Side-chain changes in a minibinder designed against a PTS subunit IIA

The target was subunit IIA of a PTS mannose transporter from Exiguobacterium, and the starting design was a 73-residue minibinder with two helices. All structures and effects on binding described here were computed, with outcomes judged from the predicted interface, and none was measured.

Target sequence: MEGTEELTLEQMAFMMILHSGNARSTIQEAIQTYKNGSYEAFEAQLATAREQLKEAHQTHFGQIQKEANGEKTDMSLLLLHAEDHLMSTQTMLDLTASLIEMMEQKIVNPNQEG

Starting design: SEEIYFLKLMLRAMKQQIKRSKIFLKLLEKELSKSDLSEEKKDKIIKRVVNEIFSGFRIFKDLLNLLIEFILN

Predicted starting complex, target first:
């Protein structure tokens, strides 16, 4: 008995917001973890945030497919918000990873700048 | 330097996010003005969206503070 469960566009928007929001919380915790001196725990938390955003991106791809197939919704502002929330969270993750990697490299290899 | 590069990148990302948030809030206000929702419910919706926008900027603030502390120390 395999049920065919497809999320509606509205459900996909809520899932994108949920997963992106969870990633934001994890990013915030990861920054504090790095400030408290644990780069390895920071990296583990960042990996968790990446997995949370991976879920949001998979949902977003499904939304794009449904819209391309002509599905419509009265919740267009919700979809716009969900996409913006996801993309901005991805930017925050990328900045957090790159900045802290740069800072960690300079702490470990202080004379690396040539 | 890399520090100045990251500062510029973060400020650019913040500027772009402010622009997108302003556009979304204008669109939201237009849709709420068409609705027959009470002013109380409209206010609650706007406050929730504003709170979500601020939560995103908290990450930028934390990263900026971390970078500034790194530069100064």
């Amino acid at each position: 008995m395999e049920g065919t469960e497809e999320l509606t566009l509205e459900q996909m928007a809520f899932m994108m917001i949920l997963h992106s929001g969870n990633a934001r919380s994890t990013i915030q915790e990861a920054i504090q973890t790095y400030k408290n001196g644990s780069y390895e725990a920071f990296e583990a938390q960042l990996a968790t945030a990446r997995e949370q955003l991976k879920e949001a991106h998979q949902t977003h791809f499904g939304q794009i497919q449904k819209e391309a197939n002509g599905e419509k919704t009265d919740m267009s502002l919700l979809l716009l918000h969900a996409e913006d929330h996801l993309m901005s969270t991805q930017t925050m993750l990328d900045l957090t990873a790159s900045l802290i990697e740069m800072m960690e490299q300079k702490i470990v290899n202080p004379n690396q700048e040539g | 330097s890399e520090e100045i590069y990251f500062l510029k990148l973060m400020l650019r990302a913040m500027k772009q996010q402010i622009k997108r948030s302003k556009i979304f809030l204008k669109l939201l206000e237009k849709e709420l003005s068409k609705s027959d929702l009470s002013e109380e419910k409209k206010d609650k919706i706007i406050k929730r969206v504003v709170n979500e926008i601020f939560s995103g900027f908290r990450i930028f603030k934390d990263l900026l503070n971390l970078l500034i502390e790194f530069i100064l120390n």

The binder lay across a largely helical surface. From its first helix, Phe6, Leu9 and Met10 covered a patch around target Leu95 and Leu99, while Glu2 and Glu3 formed salt bridges with target Lys106. Farther along, Gln17 and Arg20 engaged target Asp84, and Phe24 rested near target Leu77 and His81. The second helix laid Ile59, Phe60, Leu63, Leu66, Leu67 and Phe70 along a mostly nonpolar strip that included target Ile27, Ile31, Met92, Leu99 and Met103. Each candidate was made from the best design so far, called the parent sequence, and compared with it.

Candidate 1. R58K changed a second-helix arginine that only grazed target Gln28. The predicted consequence for complex formation was negligible, and the parent sequence was retained. Lysine made the same glancing contact and kept the positive charge, so the interface probably had little to distinguish between them.

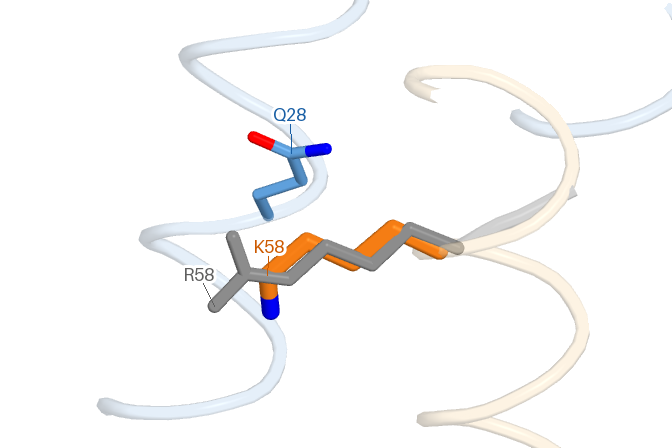
R58K is shown beside target Gln28, with the old side chain in gray, the new one in orange and the target in blue. These views use one predicted model apiece and draw its polar contacts as dashes; the discussion ignores those that don't recur across predictions.

Candidate 2. L66T/F70W altered the end of the second helix, where Leu66 touched target Tyr34, Lys35, Ile100 and Met103, and Phe70 lay against target Met103, Lys106 and Ile107. Set against the parent sequence, its predicted binding was inferior, and it was discarded. Trp70 kept the partners of phenylalanine, but Thr66 reached only target Met103. A shorter, more polar side chain may have left this nonpolar site underfilled, although a cost from the tryptophan could not be excluded.

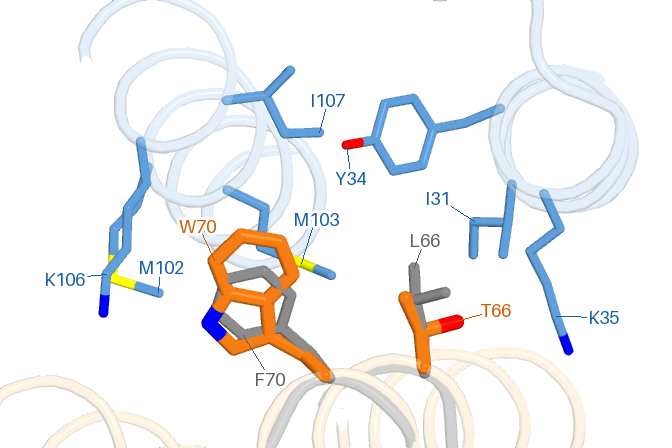
L66T/F70W is shown with target Tyr34, Lys35, Met103, Lys106 and Ile107.

Candidate 3. Q17Y replaced a first-helix glutamine that was hydrogen-bonded to target Asp84. The binder bearing it outperformed the parent sequence in the prediction and became the new parent. Tyr17 gave up that bond, formed another with target Arg24, and settled against target Ser88 and Met92, while binder Met10 lost touch with target Leu95. The ring probably helped by covering surface that glutamine had left open, with a hydroxyl suited to the polar surroundings.

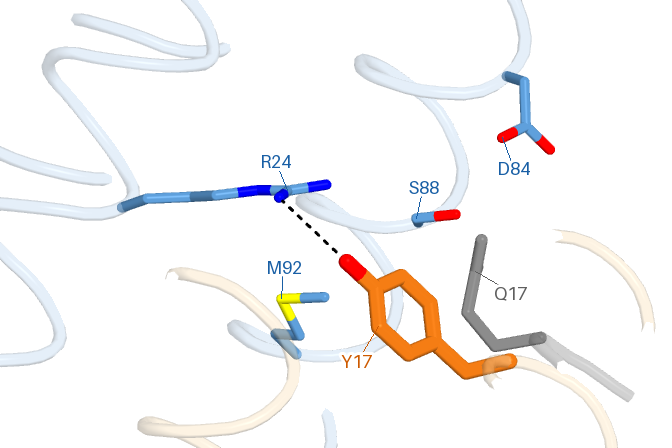
Q17Y is shown with target Arg24, Asp84, Ser88 and Met92.

Candidate 4. A13L/R58K enlarged a first-helix alanine that just reached target Leu95 and repeated the change beside target Gln28. The model indicated neither gain nor loss in binding, so neither change was kept. Leu13 met target Thr91, and Lys58 remained marginal. Binder Phe6 and Met10 gained contact with target Leu95 as Leu9 lost it, suggesting that the extra bulk mostly redistributed the packing.

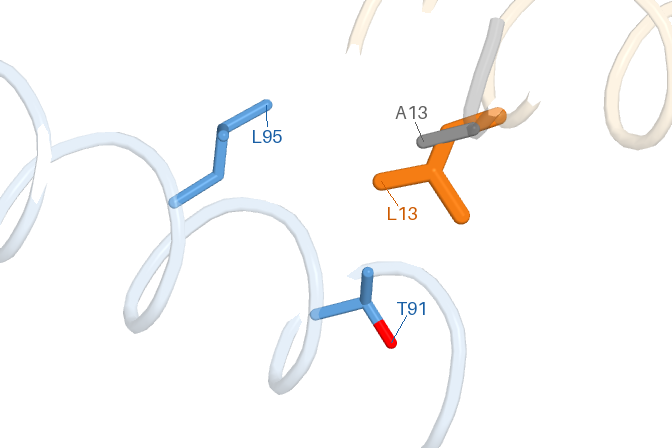
A13L is shown with target Thr91 and Leu95.

Candidate 5. F6M/M10I changed neighboring turns of the first helix, where Phe6 touched target Ser98, Leu99 and Met102, and Met10 touched target Leu99. The computed effect on complex formation was a gain, and this candidate became the parent sequence. Met6 stayed against target Ser98 and Leu99, while Ile10 took over target Leu95 from binder Leu9. Binder Glu3 and Phe70 now reached target Met102. A flexible chain in place of a rigid ring, next to a compact branched residue, may have let the helices seat more closely, but the contributions of the two changes were not separated.

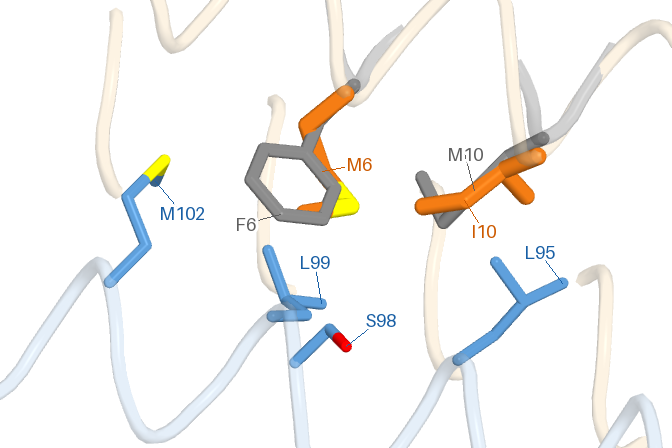
F6M/M10I is shown with target Leu95, Ser98, Leu99 and Met102.

Candidate 6. F60L removed a second-helix ring that rested on target Met92 and Leu95. Its predicted binding was indistinguishable from that of the parent sequence, which stayed in place. Leu60 retained only target Met92. A smaller hydrophobic residue apparently sufficed, perhaps because binder Ile10 and Leu63 still covered target Leu95.

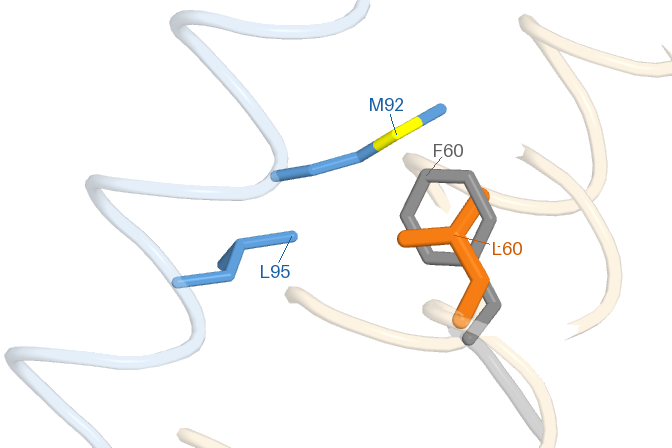
F60L is shown with target Met92 and Leu95.

Candidate 7. E3K/L66D reversed the charge of Glu3, which touched target Met102 and formed a salt bridge with target Lys106, and put an acid in place of Leu66, which contacted target Tyr34, Lys35, Ile100 and Met103. In the model this binder fell far short of the parent sequence, and it was rejected. Lys3 had no stable partner, and binder Glu2 lost its packing against target Lys106. Asp66 formed a salt bridge with target Lys35 but abandoned the rest of its site. Lost nonpolar packing and a positive charge near target Lys106 were both plausible causes, and the new ion pair evidently did not compensate.

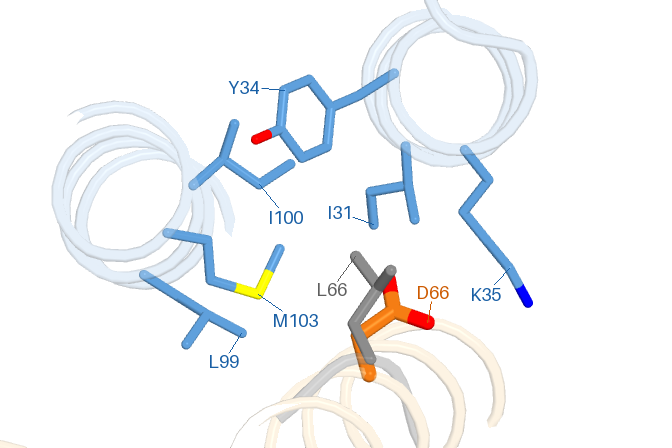
L66D is shown with target Tyr34, Lys35, Ile100 and Met103.

Candidate 8. E40K reversed a charge in the second helix, at a position with no persistent target contact. Predicted binding neither rose nor fell, and the change was set aside. Lys40 was also clear of the target, which probably explained why its charge mattered so little.

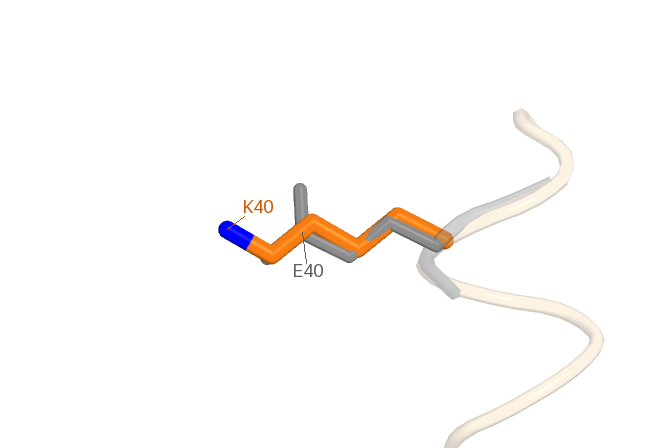
E40K is shown, with no target residue near enough to draw.

Candidate 9. R20N/L63I changed one residue in each helix. Arg20 made a salt bridge with target Asp84 and a hydrogen bond to target Ser88, while Leu63 sat among target Ile31, Leu95, Thr96 and Leu99. The computed consequence for binding was essentially nil, and the parent sequence stood. Asn20 only brushed target Asp84, and Ile63 lay against target Met92 and Leu95. Binder Phe60 gained target Thr91, but other contacts lapsed, including that of Ile59 with target Ile27. The salt bridge thus seemed dispensable, at least in this combination.

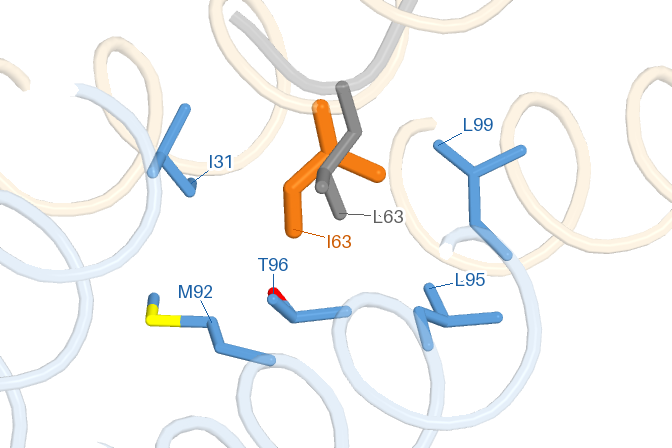
L63I is shown with target Ile31, Met92, Leu95, Thr96 and Leu99.

Candidate 10. L66W introduced a large ring where leucine met target Tyr34, Lys35, Ile100 and Met103. Compared with the parent sequence, its predicted binding was far inferior, and it was dropped. Trp66 kept those partners and added target Ile31 and Leu99. Elsewhere, binder Phe60 gained target Thr91, but Ile59 lost target Ile27 and Glu2 lost its salt bridge with target Lys106. The ring was probably too bulky to fit without disturbing how the binder sat. Touching more of the target did not amount to fitting it better.

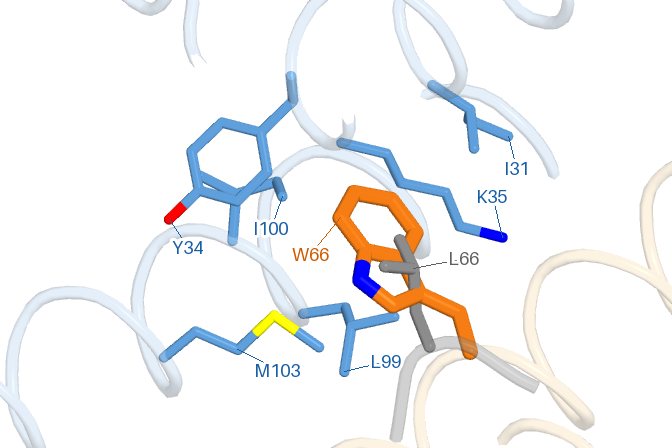
L66W is shown with target Ile31, Tyr34, Lys35, Leu99, Ile100 and Met103.

Candidate 11. Y17F/I59A removed the hydroxyl from Tyr17, then lying against target Ser88 and Met92, and shortened Ile59, which touched target Arg24, Ile27, Gln28 and Met92. This binder was predicted to underperform the parent sequence by a wide margin and was not kept. Its pose shifted, with Phe17 now against target His85 and Ser88, and Ala59 retaining only target Gln28 and Met92. Some contacts formed, including a hydrogen bond from binder Ser21 to target His85, but packing loosened at both ends of the interface, at target Leu77 and Lys106. Removing the bulk of isoleucine may have unseated the center, although the missing hydroxyl could also have contributed.

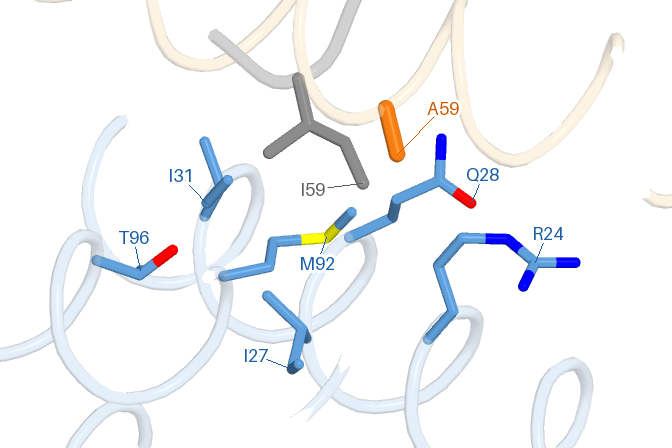
I59A is shown with target Arg24, Ile27, Gln28 and Met92.

Candidate 12. E2K reversed the charge at the start of the first helix, where glutamate touched target Met102, Lys106 and Gly114 and formed a salt bridge with that lysine. The prediction showed no real gain or loss, and the parent sequence remained. Lys2 contacted only target Met102, and binder Glu3 no longer lay as closely against target Lys106. An ion pair at an exposed helix end competes with water, which may explain its small value here.

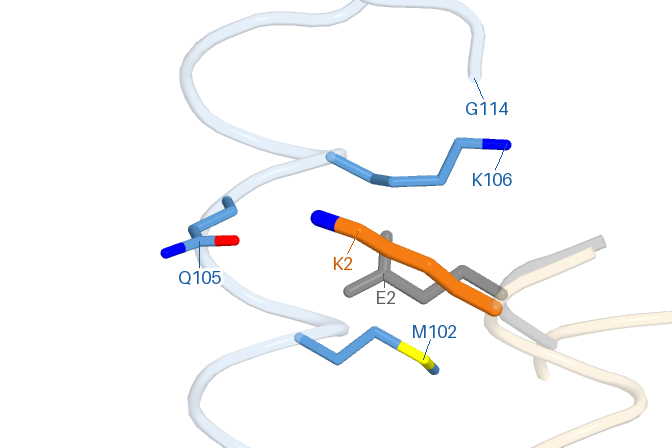
E2K is shown with target Met102, Lys106 and Gly114.

Candidate 13. E2M put an uncharged chain in place of the same glutamate, the partner of target Met102, Lys106 and Gly114. It made no appreciable difference to modelled complex formation and was not adopted. Met2 touched only target Met102, again suggesting that the interface did not depend on this salt bridge.

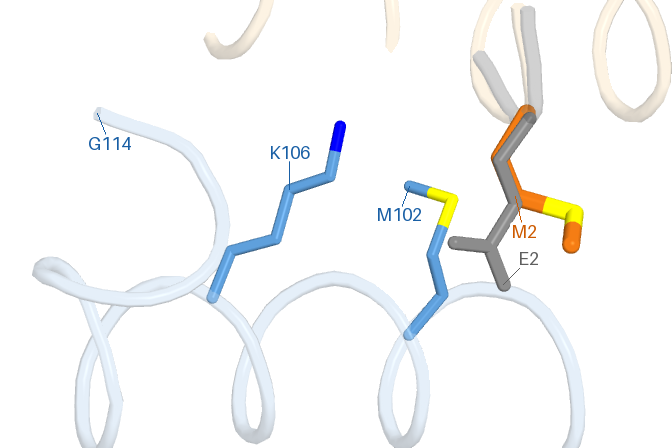
E2M is shown with target Met102, Lys106 and Gly114.

Candidate 14. D36G/K47Q changed Asp36 in the connecting loop and Lys47 in the second helix, neither of which had a lasting target contact. Predicted binding could not be told apart from that of the parent sequence, which was kept. Both new residues also stayed off the target, so the added loop flexibility and lost charges presumably had little bearing on the interface.

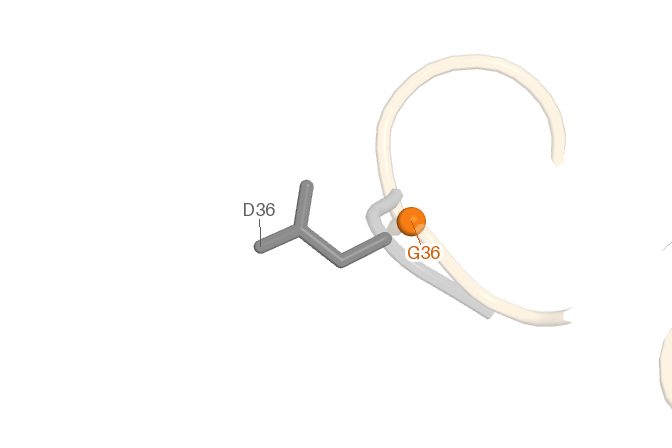
D36G is shown, with no target residue within drawing range.

Candidate 15. L63V shortened the leucine lying among target Ile31, Leu95, Thr96 and Leu99. The binder performed like the parent sequence in the model and did not replace it. Val63 reached only target Thr96, and binder Ile59 lost target Ile27. However, binder Leu66 gained target Ile31, Phe60 gained target Thr91, and Glu52 exchanged a hydrogen bond to target Arg24 for one to target His85. These adjustments may have offset the smaller side chain.

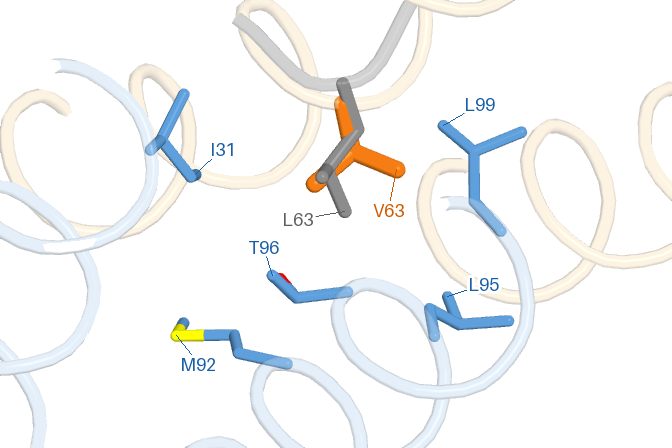
L63V is shown with target Ile31, Leu95, Thr96 and Leu99.

Candidate 16. E2F placed a ring where glutamate met target Met102, Lys106 and Gly114. Computed binding was neither better nor worse, and the change was left behind. Phe2 lay against target Leu99, Met102 and Lys106, and binder Leu9 regained target Leu95, but binder Glu3 and Phe70 lost target Met102. The ring seemed mainly to take over surface that its neighbors had already covered.

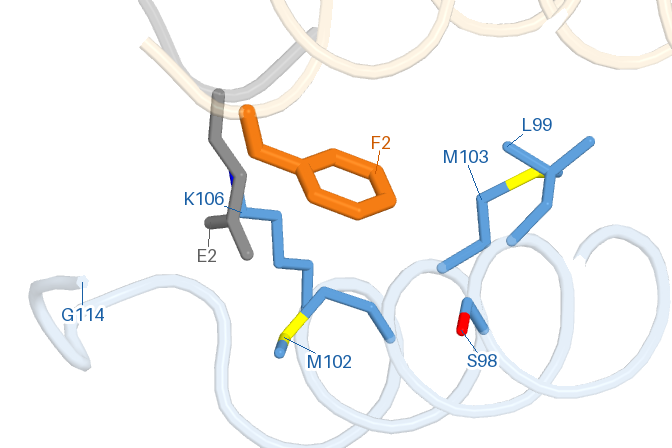
E2F is shown with target Leu99, Met102, Lys106 and Gly114.

Candidate 17. D62K reversed the charge of a second-helix aspartate resting against target Ile31. The predicted effect on complex formation was negligible, so the parent sequence was unchanged. Lys62 kept the same contact, which probably relied on the carbon atoms of the side chain more than on its charge.

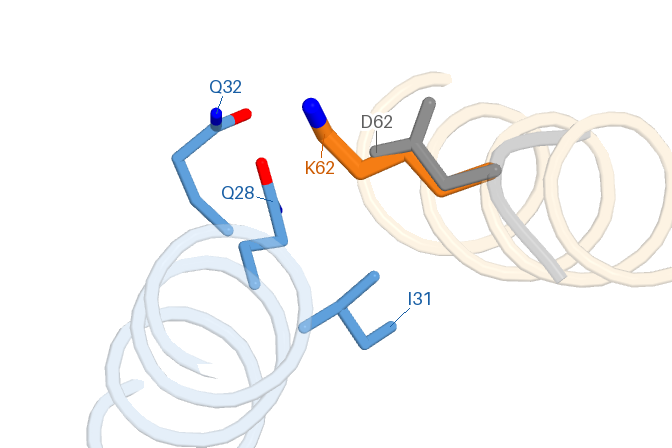
D62K is shown with target Gln28, Ile31 and Gln32.

Candidate 18. L67A trimmed a second-helix leucine that touched target Leu99. Against the parent sequence, its predicted binding was about equal, and it was not carried forward. Ala67 still reached target Leu99, although binder Phe60 lost target Leu95 and Leu66 lost target Tyr34. The outer part of the leucine apparently contributed little.

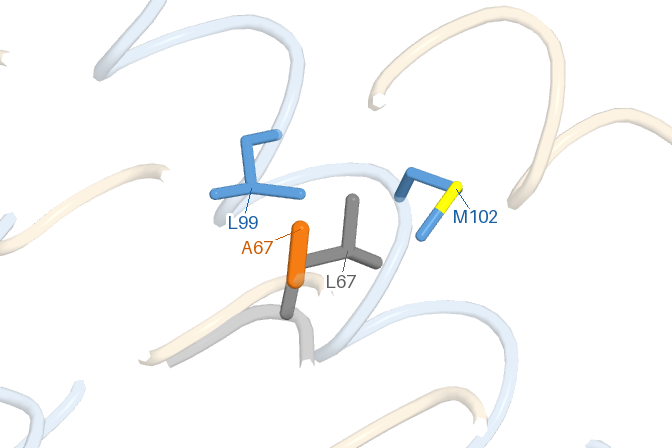
L67A is shown with target Leu99 and Met102.

The best design overall was candidate 5, which carried F6M/M10I/Q17Y. It was predicted to bind far better than the starting design, and its interface was modelled with confidence.

Final design: SEEIYMLKLILRAMKQYIKRSKIFLKLLEKELSKSDLSEEKKDKIIKRVVNEIFSGFRIFKDLLNLLIEFILN

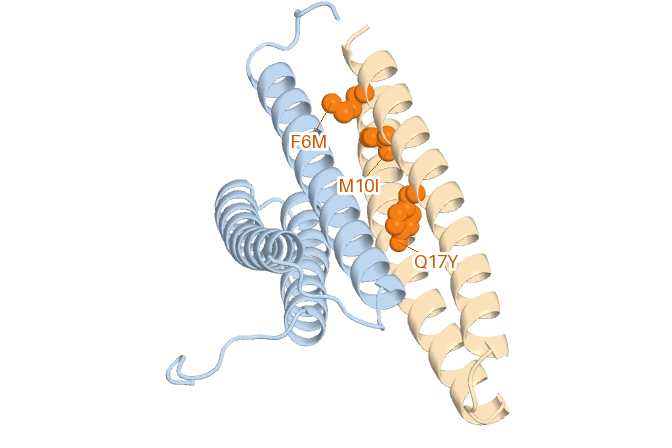
The final complex is shown with the target in pale blue, the binder in pale orange and the side chains that differ from the start as orange spheres.

For this target, the predictions favored well-fitted nonpolar side chains along both helices. On the first, they favored tyrosine at binder position 17, against target Ser88 and Met92, and the pairing of Met6 with Ile10 over target Leu95, Ser98 and Leu99. On the second, they favored keeping Leu66 against target Tyr34, Lys35, Ile100 and Met103, since every candidate that replaced it fared worse. Ile59, at target Ile27 and Met92, and Glu3, beside target Lys106, also appeared worth keeping, though each was changed only alongside another residue. Binder Phe24 and Phe70 covered the two ends of the site, but their individual importance was not established.

Binder positions 60, 63 and 67 tolerated smaller nonpolar residues, and positions 2 and 62 accepted either charge, with no predicted benefit. Changes away from the interface offered none either. The predictions argued against tryptophan at position 66 and, less directly, against a small polar or charged residue there, lysine at position 3, and trimming Ile59 together with the hydroxyl of Tyr17.